# Shaping an antibody against a bacterial YCII-related protein

The target is a bacterial YCII-related domain-containing protein, and the binder is an antibody Fv. Nothing here rests on measurement: every structure and every outcome is a computed prediction.

Target sequence: MKYVLMFVDTEEYAKELEALSPAELEDVYQRVNQWFIDHAAKIRNSGSKLQGASSATTVRLDGPEPVTTDGPFMEGKEVISGFTEIEVENLDEALRMVKTWPACPVVEIRPVES

Starting design: VH: QVQLQQSGAELVRPGTSVKVSCKASGYTFTNNSMEWIKQRPGQGLEWIGVIRHYSDKINYNEKFRVKATLTADKSSSTAYMQLSSLTSDDSAVYFCARGPLKYWGQGTLVTVSA VL: DIVMTQAAPSVPVTPGESVSISCRSSKSLVDKDGKTYLFWFLQRPGQSPQVLIYRASKLDSGVPDRFSGSGSGTAFTLRISRVEAEDVGVYYCMQTLEVPLTFGSGTRLEIK

The two are predicted to dock like this:
Amino acid sequence: MKYVLMFVDTEEYAKELEALSPAELEDVYQRVNQWFIDHAAKIRNSGSKLQGASSATTVRLDGPEPVTTDGPFMEGKEVISGFTEIEVENLDEALRMVKTWPACPVVEIRPVES
Amino acid sequence: QVQLQQSGAELVRPGTSVKVSCKASGYTFTNNSMEWIKQRPGQGLEWIGVIRHYSDKINYNEKFRVKATLTADKSSSTAYMQLSSLTSDDSAVYFCARGPLKYWGQGTLVTVSA
Amino acid sequence: DIVMTQAAPSVPVTPGESVSISCRSSKSLVDKDGKTYLFWFLQRPGQSPQVLIYRASKLDSGVPDRFSGSGSGTAFTLRISRVEAEDVGVYYCMQTLEVPLTFGSGTRLEIK
């Protein structure tokens, strides 16, 4: 079964990351990289780290003309900061994998339609 | 909510050792480092070192490399600092703090008295 | 080791006035990423240190906006507008650019 993992930064976590020293930032990077290595057999893309929500551009196509605005499609305190696709046997396996995630405090597991 | 609970005050004799504990709660213990800071009466703050629980890597201030030993028990989410060969210069309040130094324990008073 | 210097050991202030606390580093605290690795802490009597400012100028969550930080390179200032009684304590700067992490000697704010 395929799932998308969406990694979510809280406002507090984003501020914590901003306060980290160079050595602490390197430690976070090494932990995340090791997690992807440890689970490489189950990962179906390399995943991506996203820039902050303020860098987003939103295009709305629900009117007569496209409307482009700066910023994310929804202004919220929790922001998608990355994603990856996994292939595992079931949700229980996805949960065991995600419970070891060593960085941002929130991960959403979304099944992919077959 | 992040909490760091330190062990109680210690009154010890010169030449002995003492072990201060710092029990962490409210977060995943291995996702943050633990730092140790010394504060002598009438003097400012001195950084002792940091232990990174995920990698088990430790950095010491060279001044404290022989004096202090940093360890952790991941199963109990507890960090420890042992001070050896105690002298009156070691009488101080000792703090644990979670990187990036936003969350501090309440401090542990160590008094070295003949 | 990076030496952090707070030249003033204490600063008396009248409630409602503004005050500035200075800190200098023996080396630039700006890293290759363009970021400045300086913190300001307040330690109130009998309490653990509390973060006020990180990255030289960024206010920590829950800290009143009458606190502000400025400076870059080797010279830094914490400004407190409209000082209140709760601001009494010792203010420390600290660098996190290099190990060992080092603190300034502290500046005591005294209400007069």

Binder residues carry H: for the heavy chain or L: for the light chain, and target residues have no prefix. Numbering runs sequentially along each chain.

The starting design sits on a mostly helical, acidic stretch of the target. H:Pro100 in CDR-H3 rests against Glu16, Ala19 and Leu20, while H:Arg98 forms a salt bridge with Glu16. On one side, the light chain covers Glu18, Ala19, Ser21 and Pro22. On the other, CDR-H2 reaches Asp27, Arg31 and Pro102. This design is the first reference, and any variant that scores above the reference replaces it.

1. H:Tyr54Phe + L:Thr96Asn is predicted to bind more tightly than the start. Without its hydroxyl, the H:54 ring keeps Arg31 and trades Pro102 for Gln34. L:Thr96 only grazes Ser21 and Pro22, whereas asparagine packs against Ser21 and hydrogen-bonds to the Ala19 backbone. Elsewhere, L:Tyr54 gains contact with Lys15, and H:Arg52 loses its packing against Asp27. The backbone bond is a plausible source of the gain, though neither substitution is tested alone. Both carry forward.

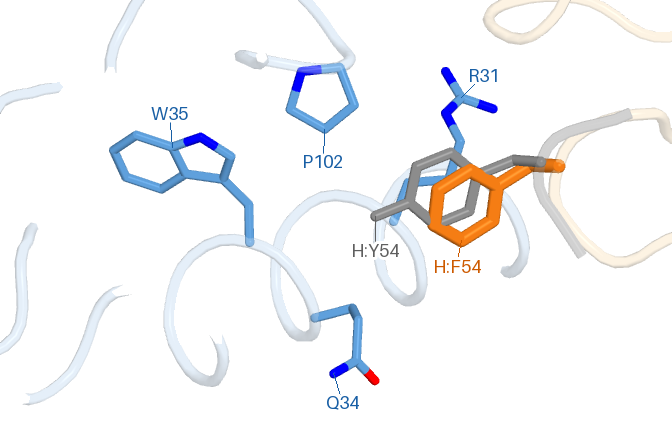
H:Tyr54Phe beside Arg31, Gln34, Trp35 and Pro102, with the old side chain gray, the new one orange and target residues blue. Each close-up shows one of several predicted models, with close polar atoms joined by dashes; some don't hold up in repeat predictions, and the text doesn't count them.

2. H:Arg52Phe + H:Gly99Ala + L:Val99Tyr scores above the reference. H:52 gives up a salt bridge with Asp27 and lays a ring across Ala23, Glu24 and Asp27. The new methyl of H:Ala99 meets Glu24, and L:Tyr99 reaches Ala23, where valine has no lasting contact. Together they suggest that covering this helix is worth more than the lost charge pair. All three join the reference.

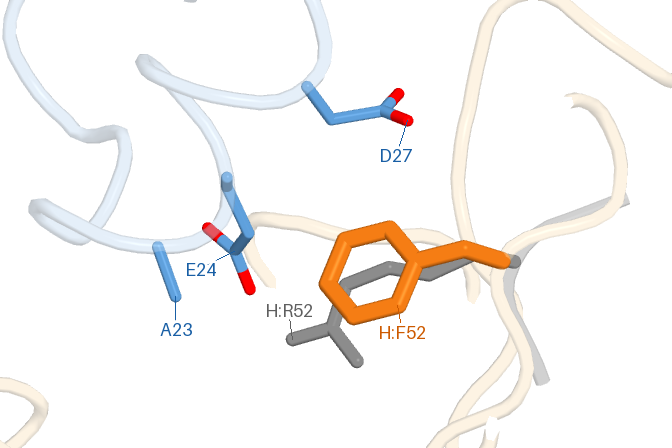
H:Arg52Phe with Ala23, Glu24 and Asp27.

3. H:Phe52Asp + L:Asp33Glu is expected to be a far weaker binder, and the reference stays. No reliable binding pose emerges. Aspartate replaces a packed ring with a negative charge near Glu24 and Asp27, which may be costly, while L:Asp33 has no steady contact to lose. Without a pose, neither substitution can be assigned the blame.

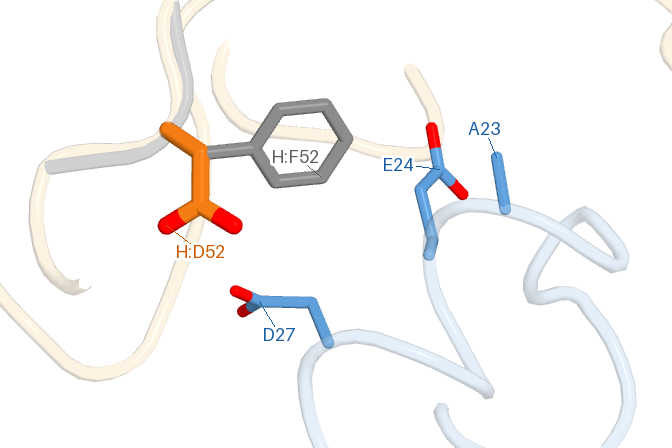
H:Phe52Asp near Ala23, Glu24 and Asp27, with the variant laid onto the reference pose.

4. H:His53Pro + H:Ser55Asp scores about level with the reference and is not kept. H:53 makes no lasting contact as either residue. H:Ser55 only brushes Asp27, and aspartate brings a like charge close to it. Any repulsion seems small at this edge of the interface.

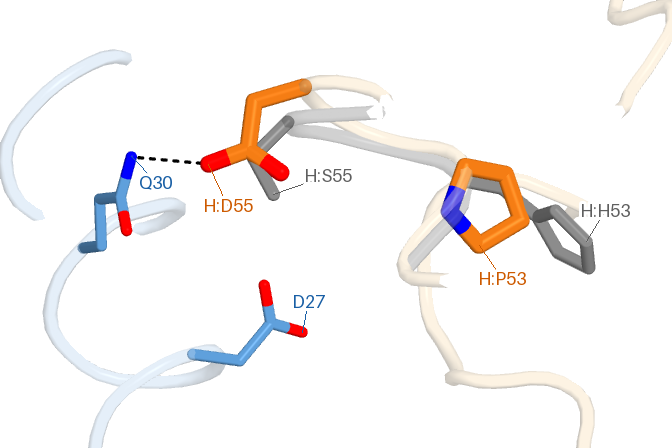
H:Ser55Asp and H:His53Pro with Asp27 and Gln30.

5. H:Ser55Pro + L:Phe39Tyr is expected to hurt, so it is dropped. Proline loses the faint touch on Asp27. L:39 exchanges packing on Ala19 for a hydrogen bond to its backbone, and the reference's bond between H:Asn32 and Glu16 disappears. A new hydrogen bond apparently need not repay what is disturbed alongside it.

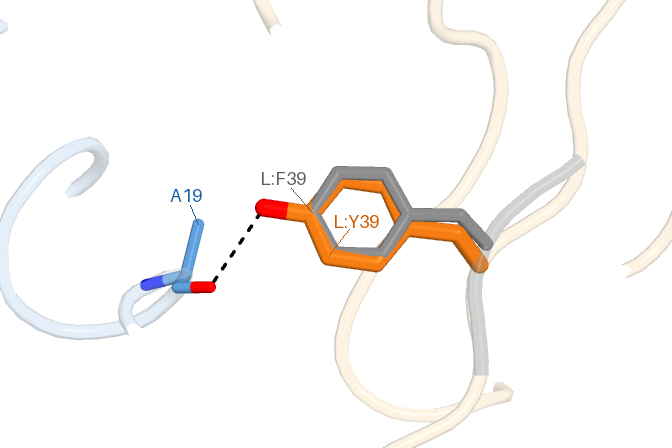
L:Phe39Tyr next to Ala19.

6. H:Asn32Arg + H:Phe52Asp leaves predicted binding about unchanged. H:Arg32 replaces the hydrogen bond to Glu16 with a salt bridge and packs against Tyr13 and Glu16. H:Asp52 sits near the like charge of Asp27 but pairs with Arg31. Neighboring binder residues gain contacts with Arg31, Trp101 and Pro102, while H:Ala99 leaves Glu24 and H:Lys102 loses its salt bridge to Glu12. Gains and losses seem to cancel, so the aspartate of variant 3 is tolerable in this company. The reference holds.

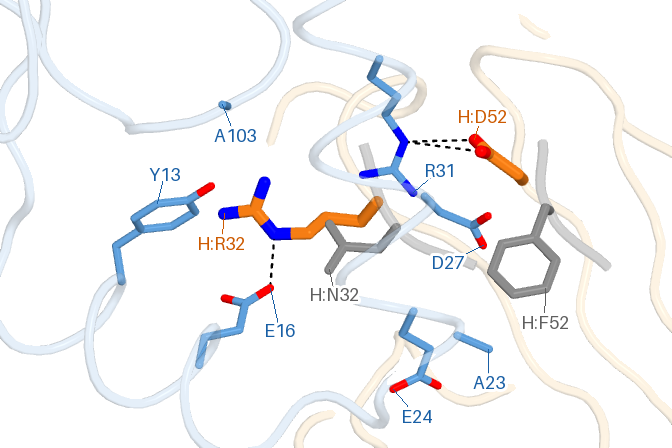
H:Phe52Asp and H:Asn32Arg among Tyr13, Glu16, Glu24, Asp27 and Arg31.

7. H:Phe54Tyr + H:Pro100Lys scores far below the reference and is discarded. The variant cannot be placed on the target with confidence. Since the starting design docks with H:Tyr54, lysine is the likelier cause. Its charge might seem to suit an acidic surface, but a long side chain probably fits poorly where proline nestles against Glu16, Ala19 and Leu20.

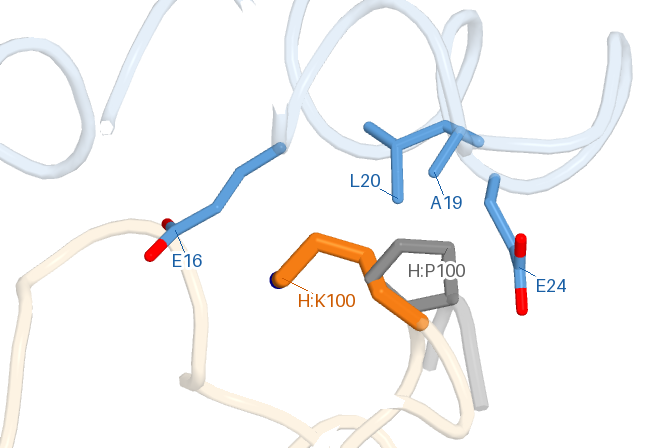
H:Pro100Lys with Glu16, Ala19, Leu20 and Glu24.

8. H:Pro100Lys + L:Leu97Ser + L:Tyr99Leu is predicted to bind far more weakly, and none of it is kept. Again there is no dependable pose. The light-chain substitutions remove the ring on Ala23 and a leucine that skims Pro22. Both may matter, but the lysine shared with variant 7 strengthens the suspicion about H:100.

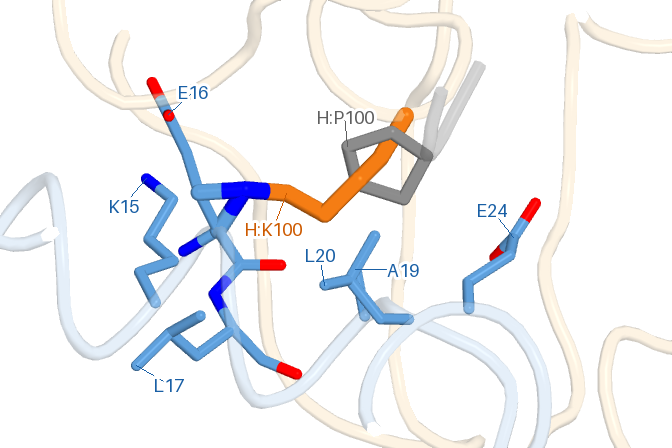
H:Pro100Lys amid Lys15, Glu16, Leu17, Ala19, Leu20 and Glu24.

9. H:Asn32Arg + H:Phe52Asp + H:Pro100Gly scores on a par with the reference, which stays. The salt bridges to Glu16 and Arg31 from variant 6 return. Glycine gives up proline's packing and only just reaches Ala19, Leu20 and Glu24, at no evident cost. This suggests that H:100 copes better with losing bulk than with gaining a long, charged side chain.

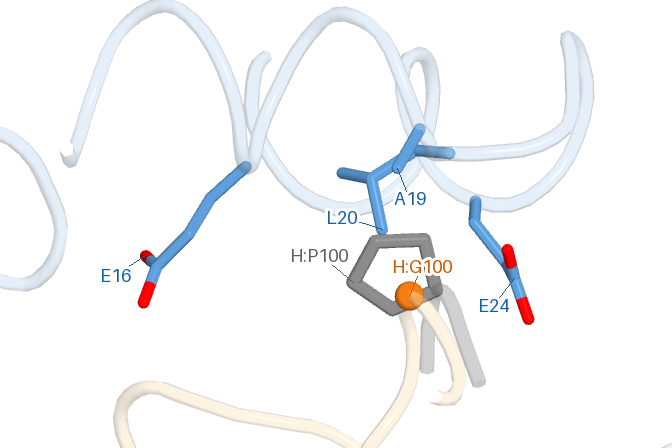
H:Pro100Gly beside Glu16, Ala19, Leu20 and Glu24.

10. L:Tyr37Glu + L:Tyr54Phe + L:Ser61Leu is expected to hurt badly and is set aside. L:Glu37 loses the ring's packing on Ser21 and Pro22 and adds negative charge near an acidic target. L:Phe54 still covers Glu18 and Ala19. L:Leu61 replaces hydrogen bonds to Glu12 and Lys15 with nonpolar contact against charged residues, and H:Asn32 lets go of Glu16. The changes at L:37 and L:61 look the most damaging, though neither is isolated.

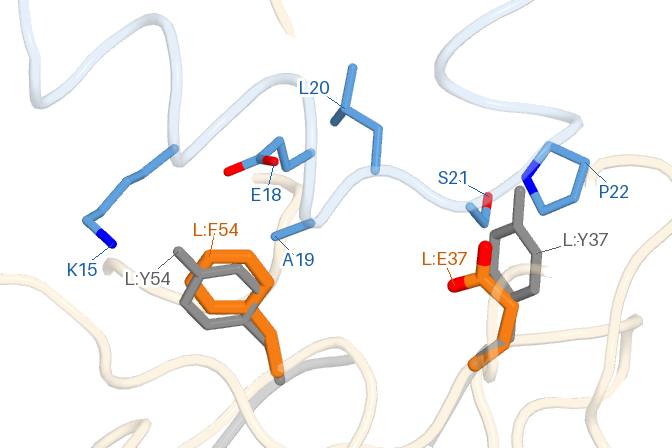
L:Tyr54Phe and L:Tyr37Glu with Lys15 and the stretch from Glu18 to Pro22.

11. With H:Arg98Met + L:Tyr37Leu + L:Asn96Ser, the design is expected to be a much weaker binder, so the reference stands. No trustworthy pose is found. The replaced residues supply the salt bridge to Glu16, the ring over Ser21 and Pro22, and the bond to the Ala19 backbone. Removing them together probably leaves too little to anchor the antibody.

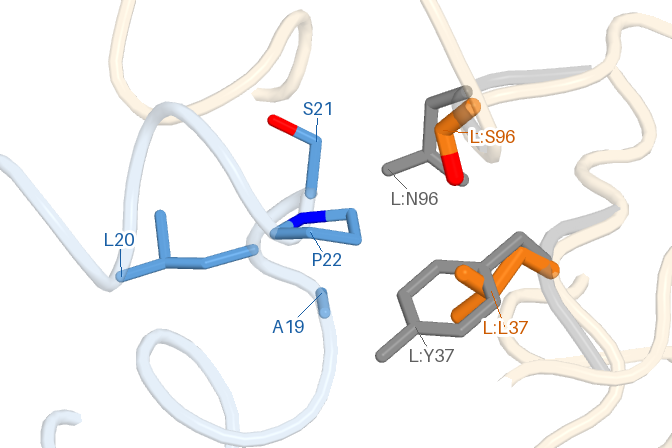
L:Asn96Ser and L:Tyr37Leu near Ala19 through Pro22, with the variant laid onto the reference pose.

12. H:Asn32Arg + L:Leu101Phe is expected to make little difference and is not adopted. Arginine forms a salt bridge with Glu16 but also approaches the positive Arg31. Phenylalanine reaches Ser21 and Glu24, where leucine has no steady contact. Repulsion may offset the additions, although the contacts alone do not settle this.

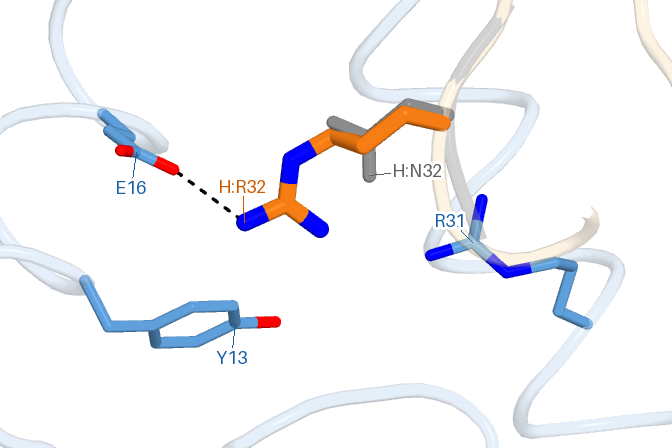
H:Asn32Arg with Tyr13, Glu16 and Arg31.

13. H:Phe52Trp + H:Phe54Val is predicted to bind more weakly and goes no further. Tryptophan covers the same residues as phenylalanine, so its extra size brings no new partner. Valine loses Gln34 and hardly reaches Arg31. The missing ring at H:54 is the simpler explanation.

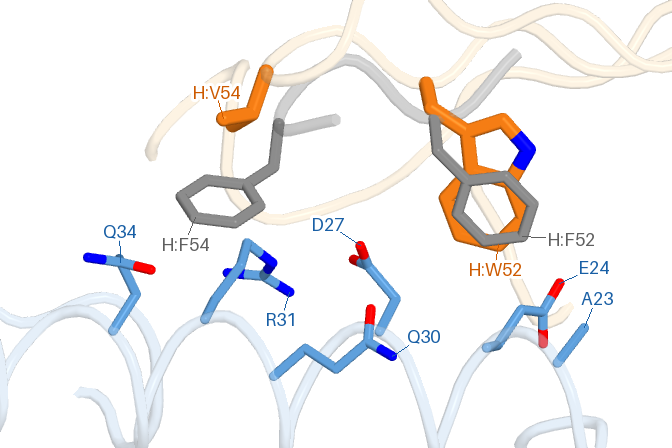
H:Phe52Trp and H:Phe54Val along Ala23, Glu24, Asp27, Gln30, Arg31 and Gln34.

14. H:Ser33Asp + H:Arg98Tyr + L:Arg55His scores far below the reference and is rejected. The antibody adopts a different pose. H:Tyr98 has no lasting contact in place of the Glu16 salt bridge, L:55 moves from Glu18 to Glu26, and H:Asp33 hydrogen-bonds to Tyr29. As in variant 11, replacing H:Arg98 accompanies loss of the original pose, which hints at an anchoring role.

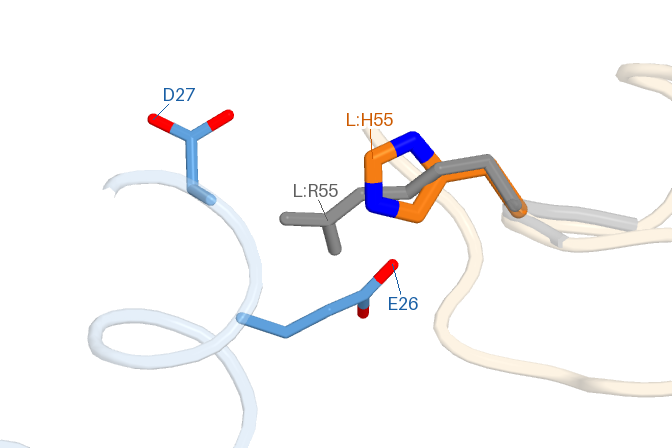
L:Arg55His near Glu26 and Asp27, with the old binder laid onto the new pose.

15. H:Thr30Pro + H:Pro100Gly + L:Asn96Arg is expected to be a weaker binder and is not kept. H:30 stays marginal, and the backbone of H:Gly100 bonds to Glu24 in place of proline's packing. L:Arg96 retains the Ala19 and Ser21 contacts and adds a salt bridge to Glu24. However, H:Asn32 loses its bond to Glu16 and L:Ser61 its bond to Glu12, so the gains at Glu24 may come at the expense of fit elsewhere.

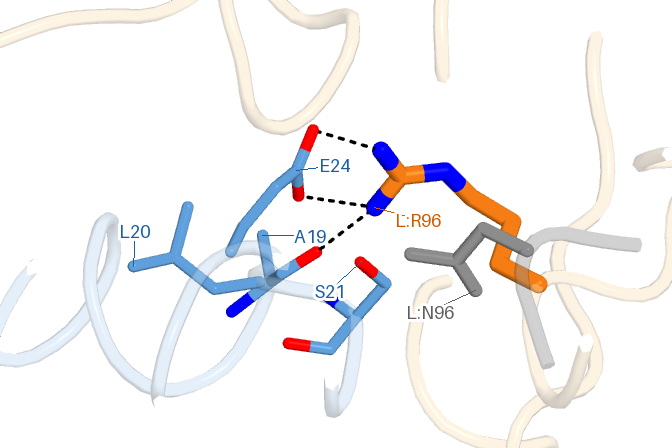
L:Asn96Arg with Ala19, Leu20, Ser21 and Glu24.

The best design overall is variant 2, carrying H:Arg52Phe + H:Tyr54Phe + H:Gly99Ala + L:Thr96Asn + L:Val99Tyr. It is predicted to bind more tightly than the start, with moderate confidence in the modelled interface.

Final design: VH: QVQLQQSGAELVRPGTSVKVSCKASGYTFTNNSMEWIKQRPGQGLEWIGVIFHFSDKINYNEKFRVKATLTADKSSSTAYMQLSSLTSDDSAVYFCARAPLKYWGQGTLVTVSA VL: DIVMTQAAPSVPVTPGESVSISCRSSKSLVDKDGKTYLFWFLQRPGQSPQVLIYRASKLDSGVPDRFSGSGSGTAFTLRISRVEAEDVGVYYCMQNLEYPLTFGSGTRLEIK

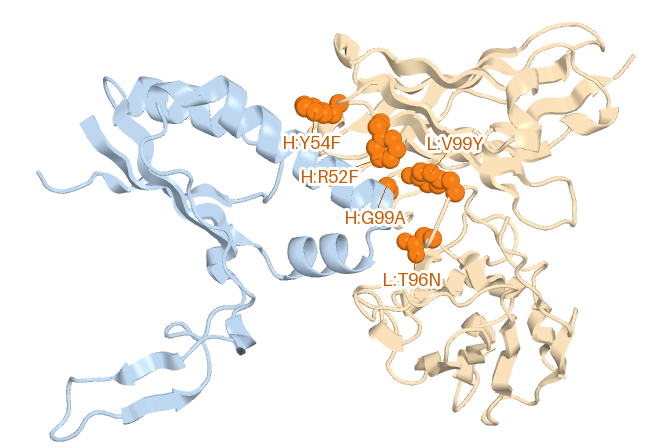
The final complex, with the target pale blue, the binder pale orange and side chains that differ from the start as orange spheres.

Although this site is acidic, the predictions favor covering it with aromatic rings: phenylalanines at H:52 and H:54 along the helix from Ala23 to Gln34, and tyrosines at L:37 and L:99 over Ser21 to Ala23. In the center they favor compact residues at H:99 and H:100. The preferred polar anchors are arginine at H:98 for Glu16, asparagine at L:96 for the Ala19 backbone, and serine at L:61 for Glu12 and Lys15.

Because the substitutions come in groups, these preferences are inferences. The predictions argue against lysine at H:100, replacing H:Arg98, or removing the rings at H:54 and L:37. Extra salt bridges bring no net gain in these variants, so the favored route is to add close packing while keeping the existing anchors in place.